# A minibinder against a YokE-like PH domain

The site on the YokE-like PH domain-containing protein from Virgisporangium posed a problem of mixed chemistry. Its loops offered leucine, methionine and proline, while nearby strands set small and nonpolar residues among charged ones. A binder had to cover the greasy surface without leaving polar groups cut off from water and unpaired.

Target sequence: MTRGKKLFEGVSHILEDGETIQHVVDGAYEVDGRSARHGLVVATDRRLLLYALSIYGKHEVDSFSYGSIASFEQSRGLMGGSMSFATADTRATVKLIPPGSTFTRFCTWLHARIAPTPTPVQAQA

Starting minibinder, 65 residues: NELKEAFKEFGINLSEEEYKKVEKLIKRKAKELGFSEDQLDWVVRFIARKGDENMLKSLAEYIRQ

The predicted pose of the binder on its target:
């Protein structure tokens, strides 16, 4: 059985027409005090998605436009990578991220999308 | 067992004593990261299933010092 393949296939059903996935990492994520669970952190050309299956076999999705993210922090350690981000209403933390080049590229992408830059803004709002 | 398979996938062969030390290390570090006692076995399985080569090598090196 291919690890993680079915979880990733479920993400494609949530994307909007023409929306493309840019980067994906696995992690243990917590949103607004809910218990940590395995999920995918997916950066698309439009938004950040946190996607996981619940214990009852249904998926759970948290979606954040890049413009709504007020803060972003990242770190690495013996137990892998971590990232935290917050919006006006939500705080999310992802831990145990495999710390290799995929995590580095993910963080570079996210930093560029939430940093104040002259890059044209996607019409998400 | 899943932890053993993960290390073997990357060519890291640990003794039974070393696997126990790595599992104990993972659980200790997970507590430091804020995972509750009832989550520790889940954390070990998560690392076994999703850990990359760099993470697993670092854990093995840490317990072999």
């Amino acid at each position: 059985m291919t690890r993680g393949k079915k979880l990733f296939e479920g993400v494609s059903h949530i994307l909007e027409d023409g929306e493309t996935i840019q980067h994906v990492v696995d992690g243990a994520y917590e949103v607004d005090g809910r218990s940590a669970r395995h999920g995918l952190v997916v950066a698309t050309d439009r938004r950040l998605l946190l996607y996981a299956l619940s214990i009852y076999g249904k998926h759970e999705v948290d979606s954040f436009s890049y413009g709504s993210i007020a803060s972003f922090e990242q770190s690495r350690g013996l137990m892998g990578g971590s990232m935290s981000f917050a919006t006006a209403d939500t705080r999310a933390t992802v831990k145990l991220i495999p710390p290799g080049s995929t995590f580095t590229r993910f963080c570079t992408w996210l930093h560029a999308r939430i940093a104040p830059t002259p890059t044209p803004v996607q019409a998400q709002a | 067992n899943e932890l053993k398979e993960a290390f073997k996938e990357f060519g890291i062969n640990l003794s039974e004593e070393e696997y126990k030390k790595v599992e104990k290390l993972i659980k200790r570090k997970a507590k430091e990261l804020g995972f509750s006692e009832d989550q520790l076995d889940w954390v070990v399985r998560f690392i076994a299933r999703k850990g990359d080569e760099n993470m697993l090598k670092s854990l093995a090196e840490y317990i072999r010092q």

All structures here were computed, and every gain, loss or lack of change was an estimate rather than a measurement. Each step was made on, and compared with, the best design so far, called the template.

## Helix 4 and the loops flanking helix 3

Step 1 made Leu59→Glu, and the prediction was a large loss in affinity. Leu59, in binder helix 4, had rested against target Leu78; with glutamate, the binder could not be placed reliably on the target. A carboxylate was probably too costly to strip of water beside a leucine. The starting design remained the template.

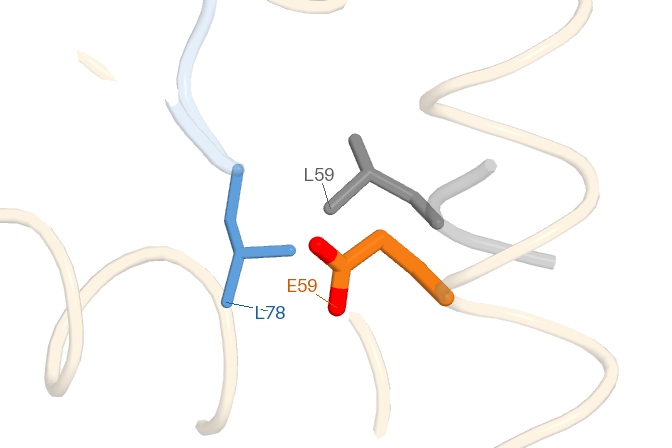
Leu59→Glu beside target Leu78, with the old side chain gray, the new one orange and the target blue. Dashes in these pictures mark polar contacts in a single prediction; the description keeps to bonds found in a majority of the models.

In step 2, Phe35→Trp, Phe46→Met and Ile47→Leu together severely compromised predicted affinity. Binder Phe35, in the loop before helix 3, had contacted target Ala28, Ala36, Lys95 and Leu96. Within that helix, Phe46 had covered target Gly27, His38 and Leu96, and Ile47 had met target Met79. The rejected variant had no dependable pose. All three replacements were hydrophobic, which suggested that shape mattered too, although none could be blamed individually.

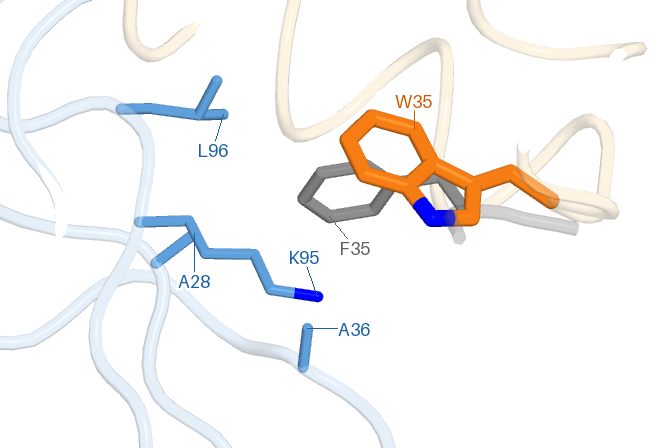
Phe35→Trp, laid onto the template's pose, with target Ala28, Ala36, Lys95 and Leu96.

In step 3, Phe35→Ser with Asp52→Thr sharply reduced modelled binding and was discarded. Serine removed the ring that had lain among target Ala28, Ala36, Lys95 and Leu96, while threonine altered the binder loop after helix 3, where aspartate had met target Pro98. Lost nonpolar contact was a plausible cause, but the complex was too uncertain to show it.

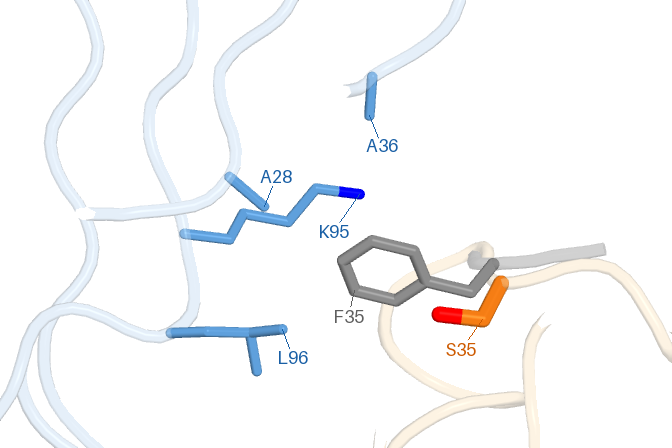
Phe35→Ser with target Ala28, Ala36, Lys95 and Leu96.

The computed effect of Ser58→Ala in step 4 was neutral, and the template stood. Both side chains only grazed target Leu78 from helix 4, so the hydroxyl appeared to contribute little.

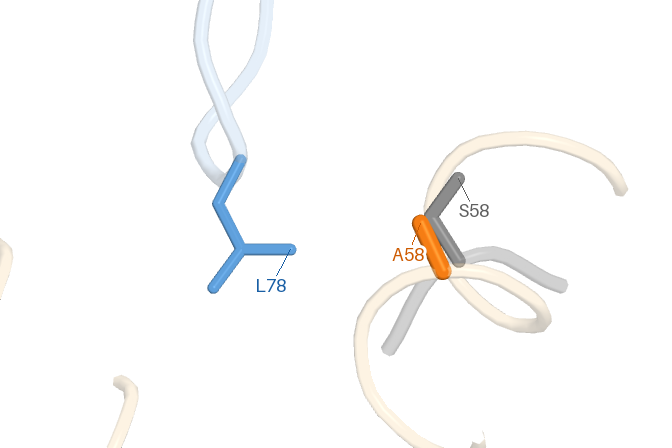
Ser58→Ala beside target Leu78.

For step 5, Asn54→Glu, the prediction was a gain in affinity. The asparagine, in binder helix 4, had made no lasting contact, whereas glutamate lay against target Pro99. Its extra methylene may have supplied the reach to meet the proline ring. Glu54 was carried into the new template.

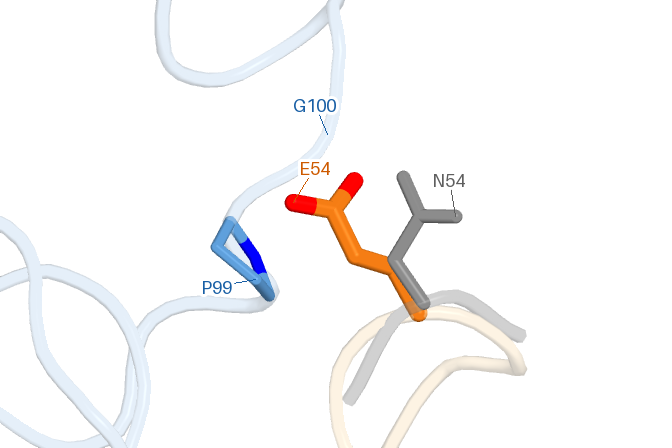
Asn54→Glu near target Pro99 and Gly100.

## Helix 3 and the target's strands

Step 6 combined Gln39→Lys, Phe46→Gly and Glu54→Asp, which greatly weakened expected affinity and were dropped. In binder helix 3, glycine kept only a faint touch on target His38, giving up target Gly27 and Leu96, and may also have loosened the helix. The shorter Asp54 no longer reached target Pro99. Lys39 skimmed target Ser35 and Ala36, much as glutamine had skimmed the latter. A new contact between binder Trp42 and target Ala36 evidently did not compensate.

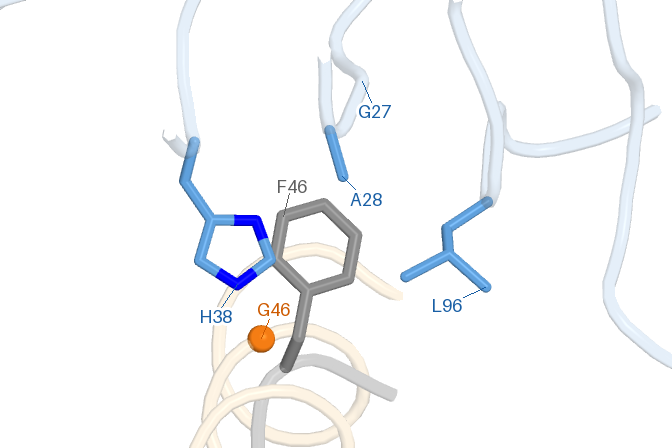
Phe46→Gly with target Gly27, Ala28, His38 and Leu96.

In step 7, Phe46→Thr with Asp52→His reduced predicted binding, leaving the template unchanged. Threonine lost target Gly27 and only brushed His38 and Leu96. Binder His52 retained target Pro98 but lost the contact that aspartate made with Pro99 in this template, while binder Met55 gained target Met79. Threonine probably underfilled the ring's space, although the two replacements were not separated.

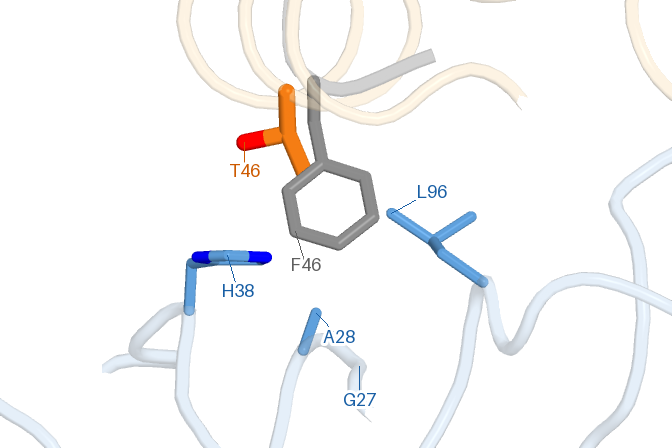
Phe46→Thr with target Gly27, Ala28, His38 and Leu96.

The modelled effect of Arg49→Glu and Lys50→Ile in step 8 was an improvement. Both sat in binder helix 3. Arg49 had hovered near the like-charged target Arg3, whereas Glu49 formed a salt bridge with it. Lys50 had made glancing contacts with target Arg3, Gly4, Asp26, His38 and Pro98; Ile50 settled against the last three. Charge pairing and firmer packing could each have helped, and both replacements entered the template.

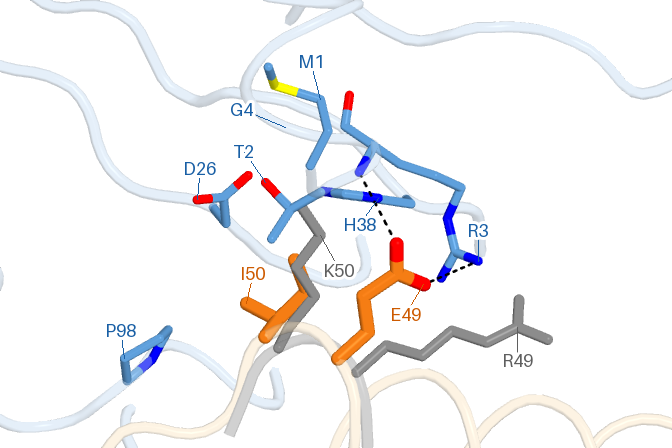
Lys50→Ile and Arg49→Glu with target residues including Arg3, Asp26, His38 and Pro98.

Step 9 made Gln39→Glu, and the estimate was no real difference in affinity. In helix 3, a light touch on target Ala36 became a hydrogen bond to its backbone. That bond may merely have replaced one to water, and the replacement was not kept.

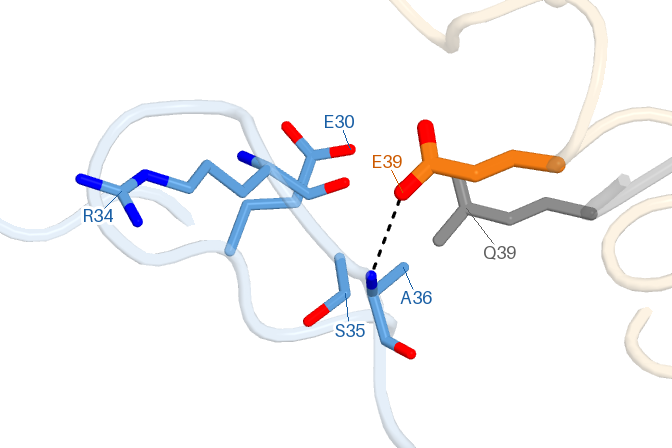
Gln39→Glu near target Glu30, Arg34, Ser35 and Ala36.

## Helices 2 and 4

In step 10, Leu33→Pro and Leu59→Asn heavily compromised computed affinity and were rejected. Leu33, in binder helix 2, had contacted target Met79 and made a backbone hydrogen bond to target Lys95. Proline could have distorted that helix, while asparagine put a polar amide where leucine had met target Leu78. No trustworthy arrangement of the complex emerged to distinguish these explanations.

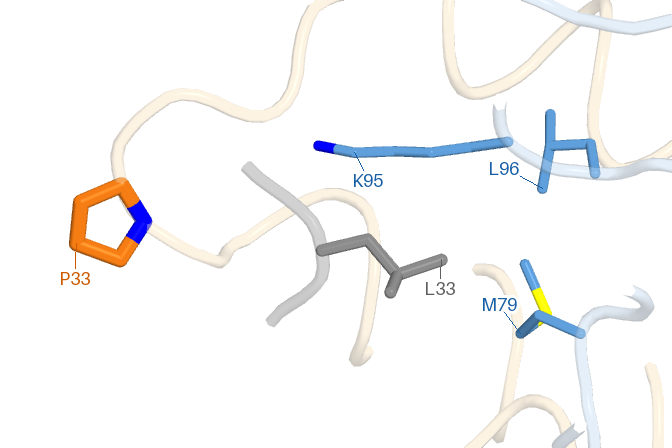
Leu33→Pro, laid onto the template's pose, with target Met79, Lys95 and Leu96.

In step 11, Lys21→Glu did not appreciably alter predicted binding. Neither residue at this helix 2 position held any contact with the target, which probably explained why reversing the charge was tolerated. The template kept lysine.

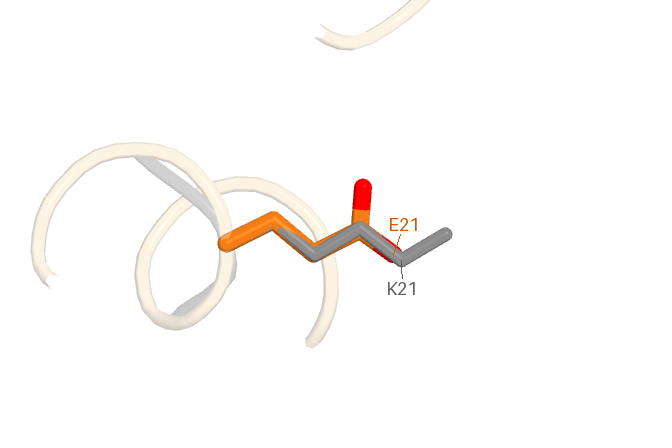
Lys21→Glu, with no target residue close enough to be drawn.

## The aromatic face of helix 3 and its surroundings

The expected effect of Phe46→Trp on binding, in step 12, was a large reduction. Tryptophan retained target Gly27, His38 and Leu96, added Asp26 and Ala28, and hydrogen-bonded to the Leu96 backbone. However, binder Phe35 lost target Ala28, and binder Trp42 lost target His38. The larger ring apparently gained its contacts at its neighbours' expense, and the template kept phenylalanine.

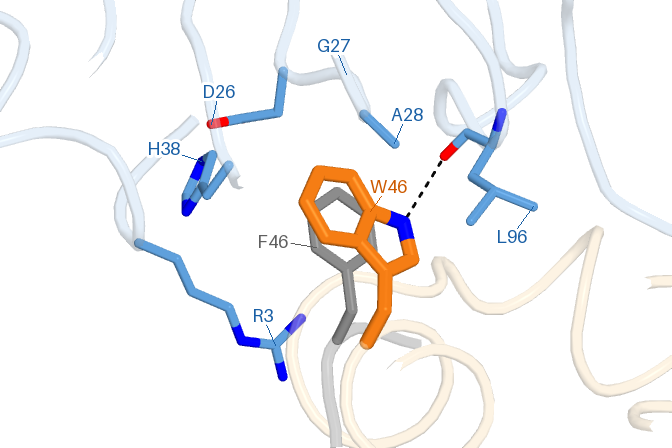
Phe46→Trp with target Arg3, Asp26, Gly27, Ala28, His38 and Leu96.

For step 13, which combined Glu32→Lys, Trp42→Phe and Asp52→Asn, the prediction was a gain in affinity. Binder position 32, in helix 2, had no stable contact before or after. Phe42 kept target Ala28 and Arg37 but released His38. Binder Asn52 stayed against target Pro98 and bonded to the backbone of Pro99, where aspartate in this template had bonded to that of Gly100. Binder Lys29 also lost target Leu78. These contacts did not clearly explain the gain, and all three replacements were carried forward together.

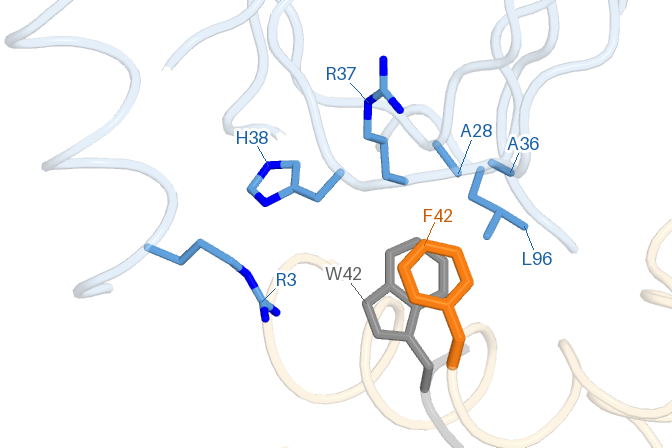
Trp42→Phe with target residues including Ala28, Arg37 and His38.

## The polar rim and adjoining helix faces

Step 14 introduced Lys4→Arg, Gln39→Glu and Ser58→Ala, which left modelled affinity about the same and were not retained. Binder position 4, in helix 1, stayed out of steady contact, and Ala58 grazed target Leu78 as serine had. Glu39 again bonded to the backbone of target Ala36, but lay near target Glu30, whose like charge may have offset any benefit.

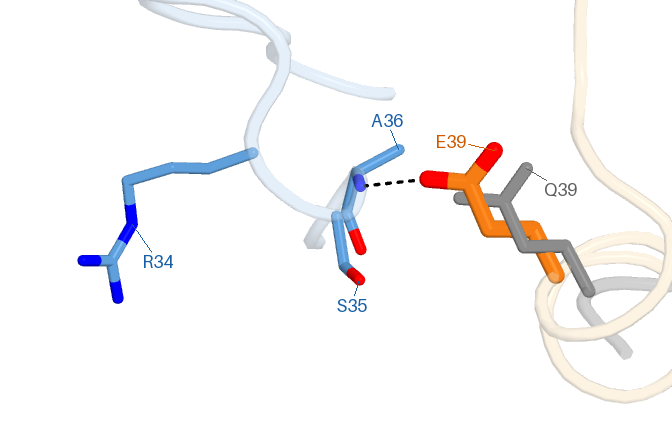
Gln39→Glu near target Arg34, Ser35 and Ala36.

In step 15, Gln39→Glu with Leu59→Ile made no real difference to predicted binding, and the template stood. Binder Glu39 showed the same backbone bond and like-charged neighbour. Isoleucine preserved leucine's contact with target Leu78. Set beside the glutamate and asparagine variants, this suggested that position 59 needed a nonpolar side chain but allowed different branching.

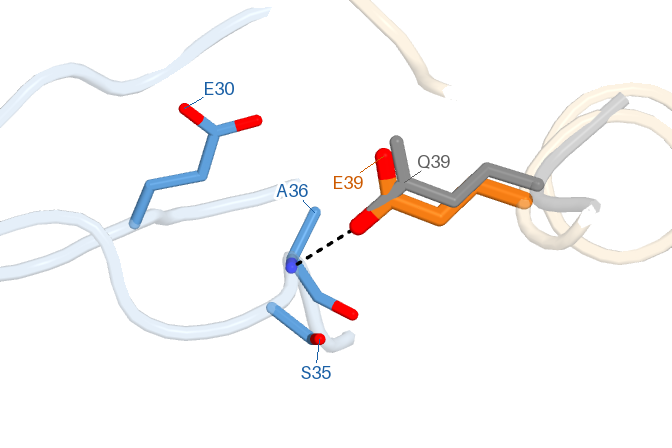
Gln39→Glu near target Glu30, Ser35 and Ala36.

The computed effect of Glu49→Gln in step 16 was neutral. The salt bridge from helix 3 to target Arg3 became a hydrogen bond, so a polar partner seemed sufficient there without a negative charge. The template retained Glu49.

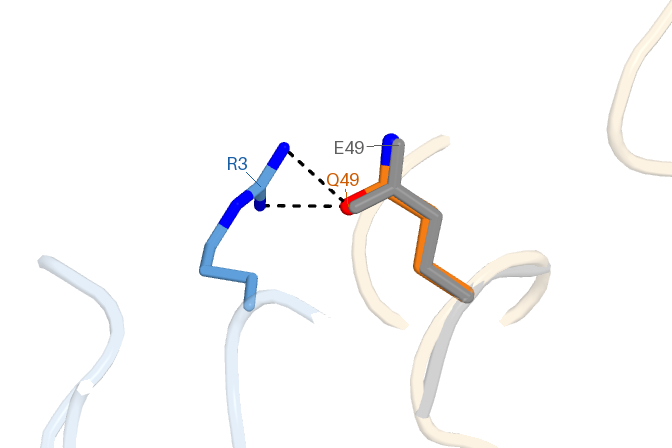
Glu49→Gln beside target Arg3.

Step 17 made Lys29→Phe, Phe46→Arg and Ile50→Leu, and the prediction was a large loss in affinity. Lys29, in binder helix 2, had lain against target Met79. In helix 3, Phe46 had covered target Gly27, Ala28, His38 and Leu96, and Ile50 had met target Asp26, His38 and Pro98. Burying arginine in place of the ring was a likely penalty, but the variant's position on the target was unresolved and the other replacements could have contributed. None was kept.

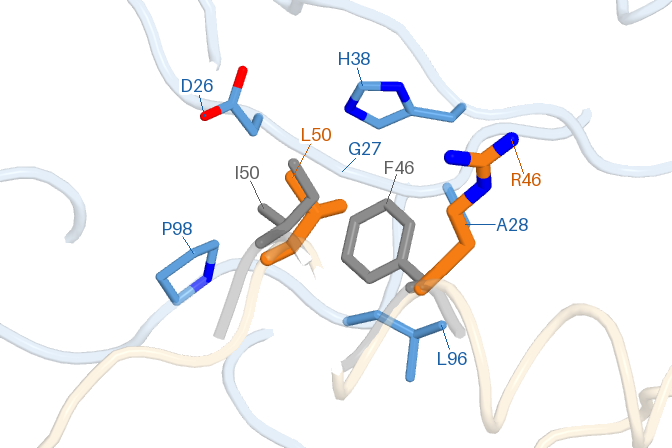
Phe46→Arg and Ile50→Leu with target Asp26, Gly27, Ala28, His38, Leu96 and Pro98.

## The whole interface

The best design was the template from step 13, carrying Glu32→Lys, Trp42→Phe, Arg49→Glu, Lys50→Ile, Asp52→Asn and Asn54→Glu. It was predicted to bind far better than the starting design, with a confidently modelled interface.

Final sequence: NELKEAFKEFGINLSEEEYKKVEKLIKRKAKKLGFSEDQLDFVVRFIAEIGNEEMLKSLAEYIRQ

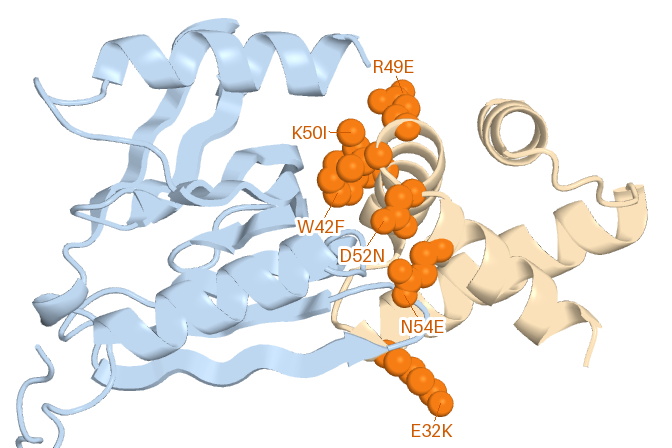
The final complex, with the target pale blue, the binder pale orange and side chains that differ from the start as orange spheres.

The predictions favored an aromatic cluster at binder positions 35, 42 and 46, supported by Val43, over the target surface around Ala28 and Leu96. Phenylalanine served at all three. Every variant that replaced Phe46 fared worse, although only tryptophan was tested alone. The target's Leu78 and Met79 were covered by largely nonpolar contacts from binder Leu25, Ile26, Lys29, Leu33, Ile47, Tyr62 and leucine or isoleucine at 59.

Around that centre, the models favored binder glutamate or glutamine at 49 facing target Arg3, and glutamate at 54 joining Met55 against target Pro99. Binder Ile50 and Asn52 fitted beside target Pro98, though each arrived with other replacements. The changes to avoid, on these predictions, were charged or polar residues at binder position 59 and a larger ring at 46, and probably also small or charged residues at 46, replacement of Phe35, and proline at 33.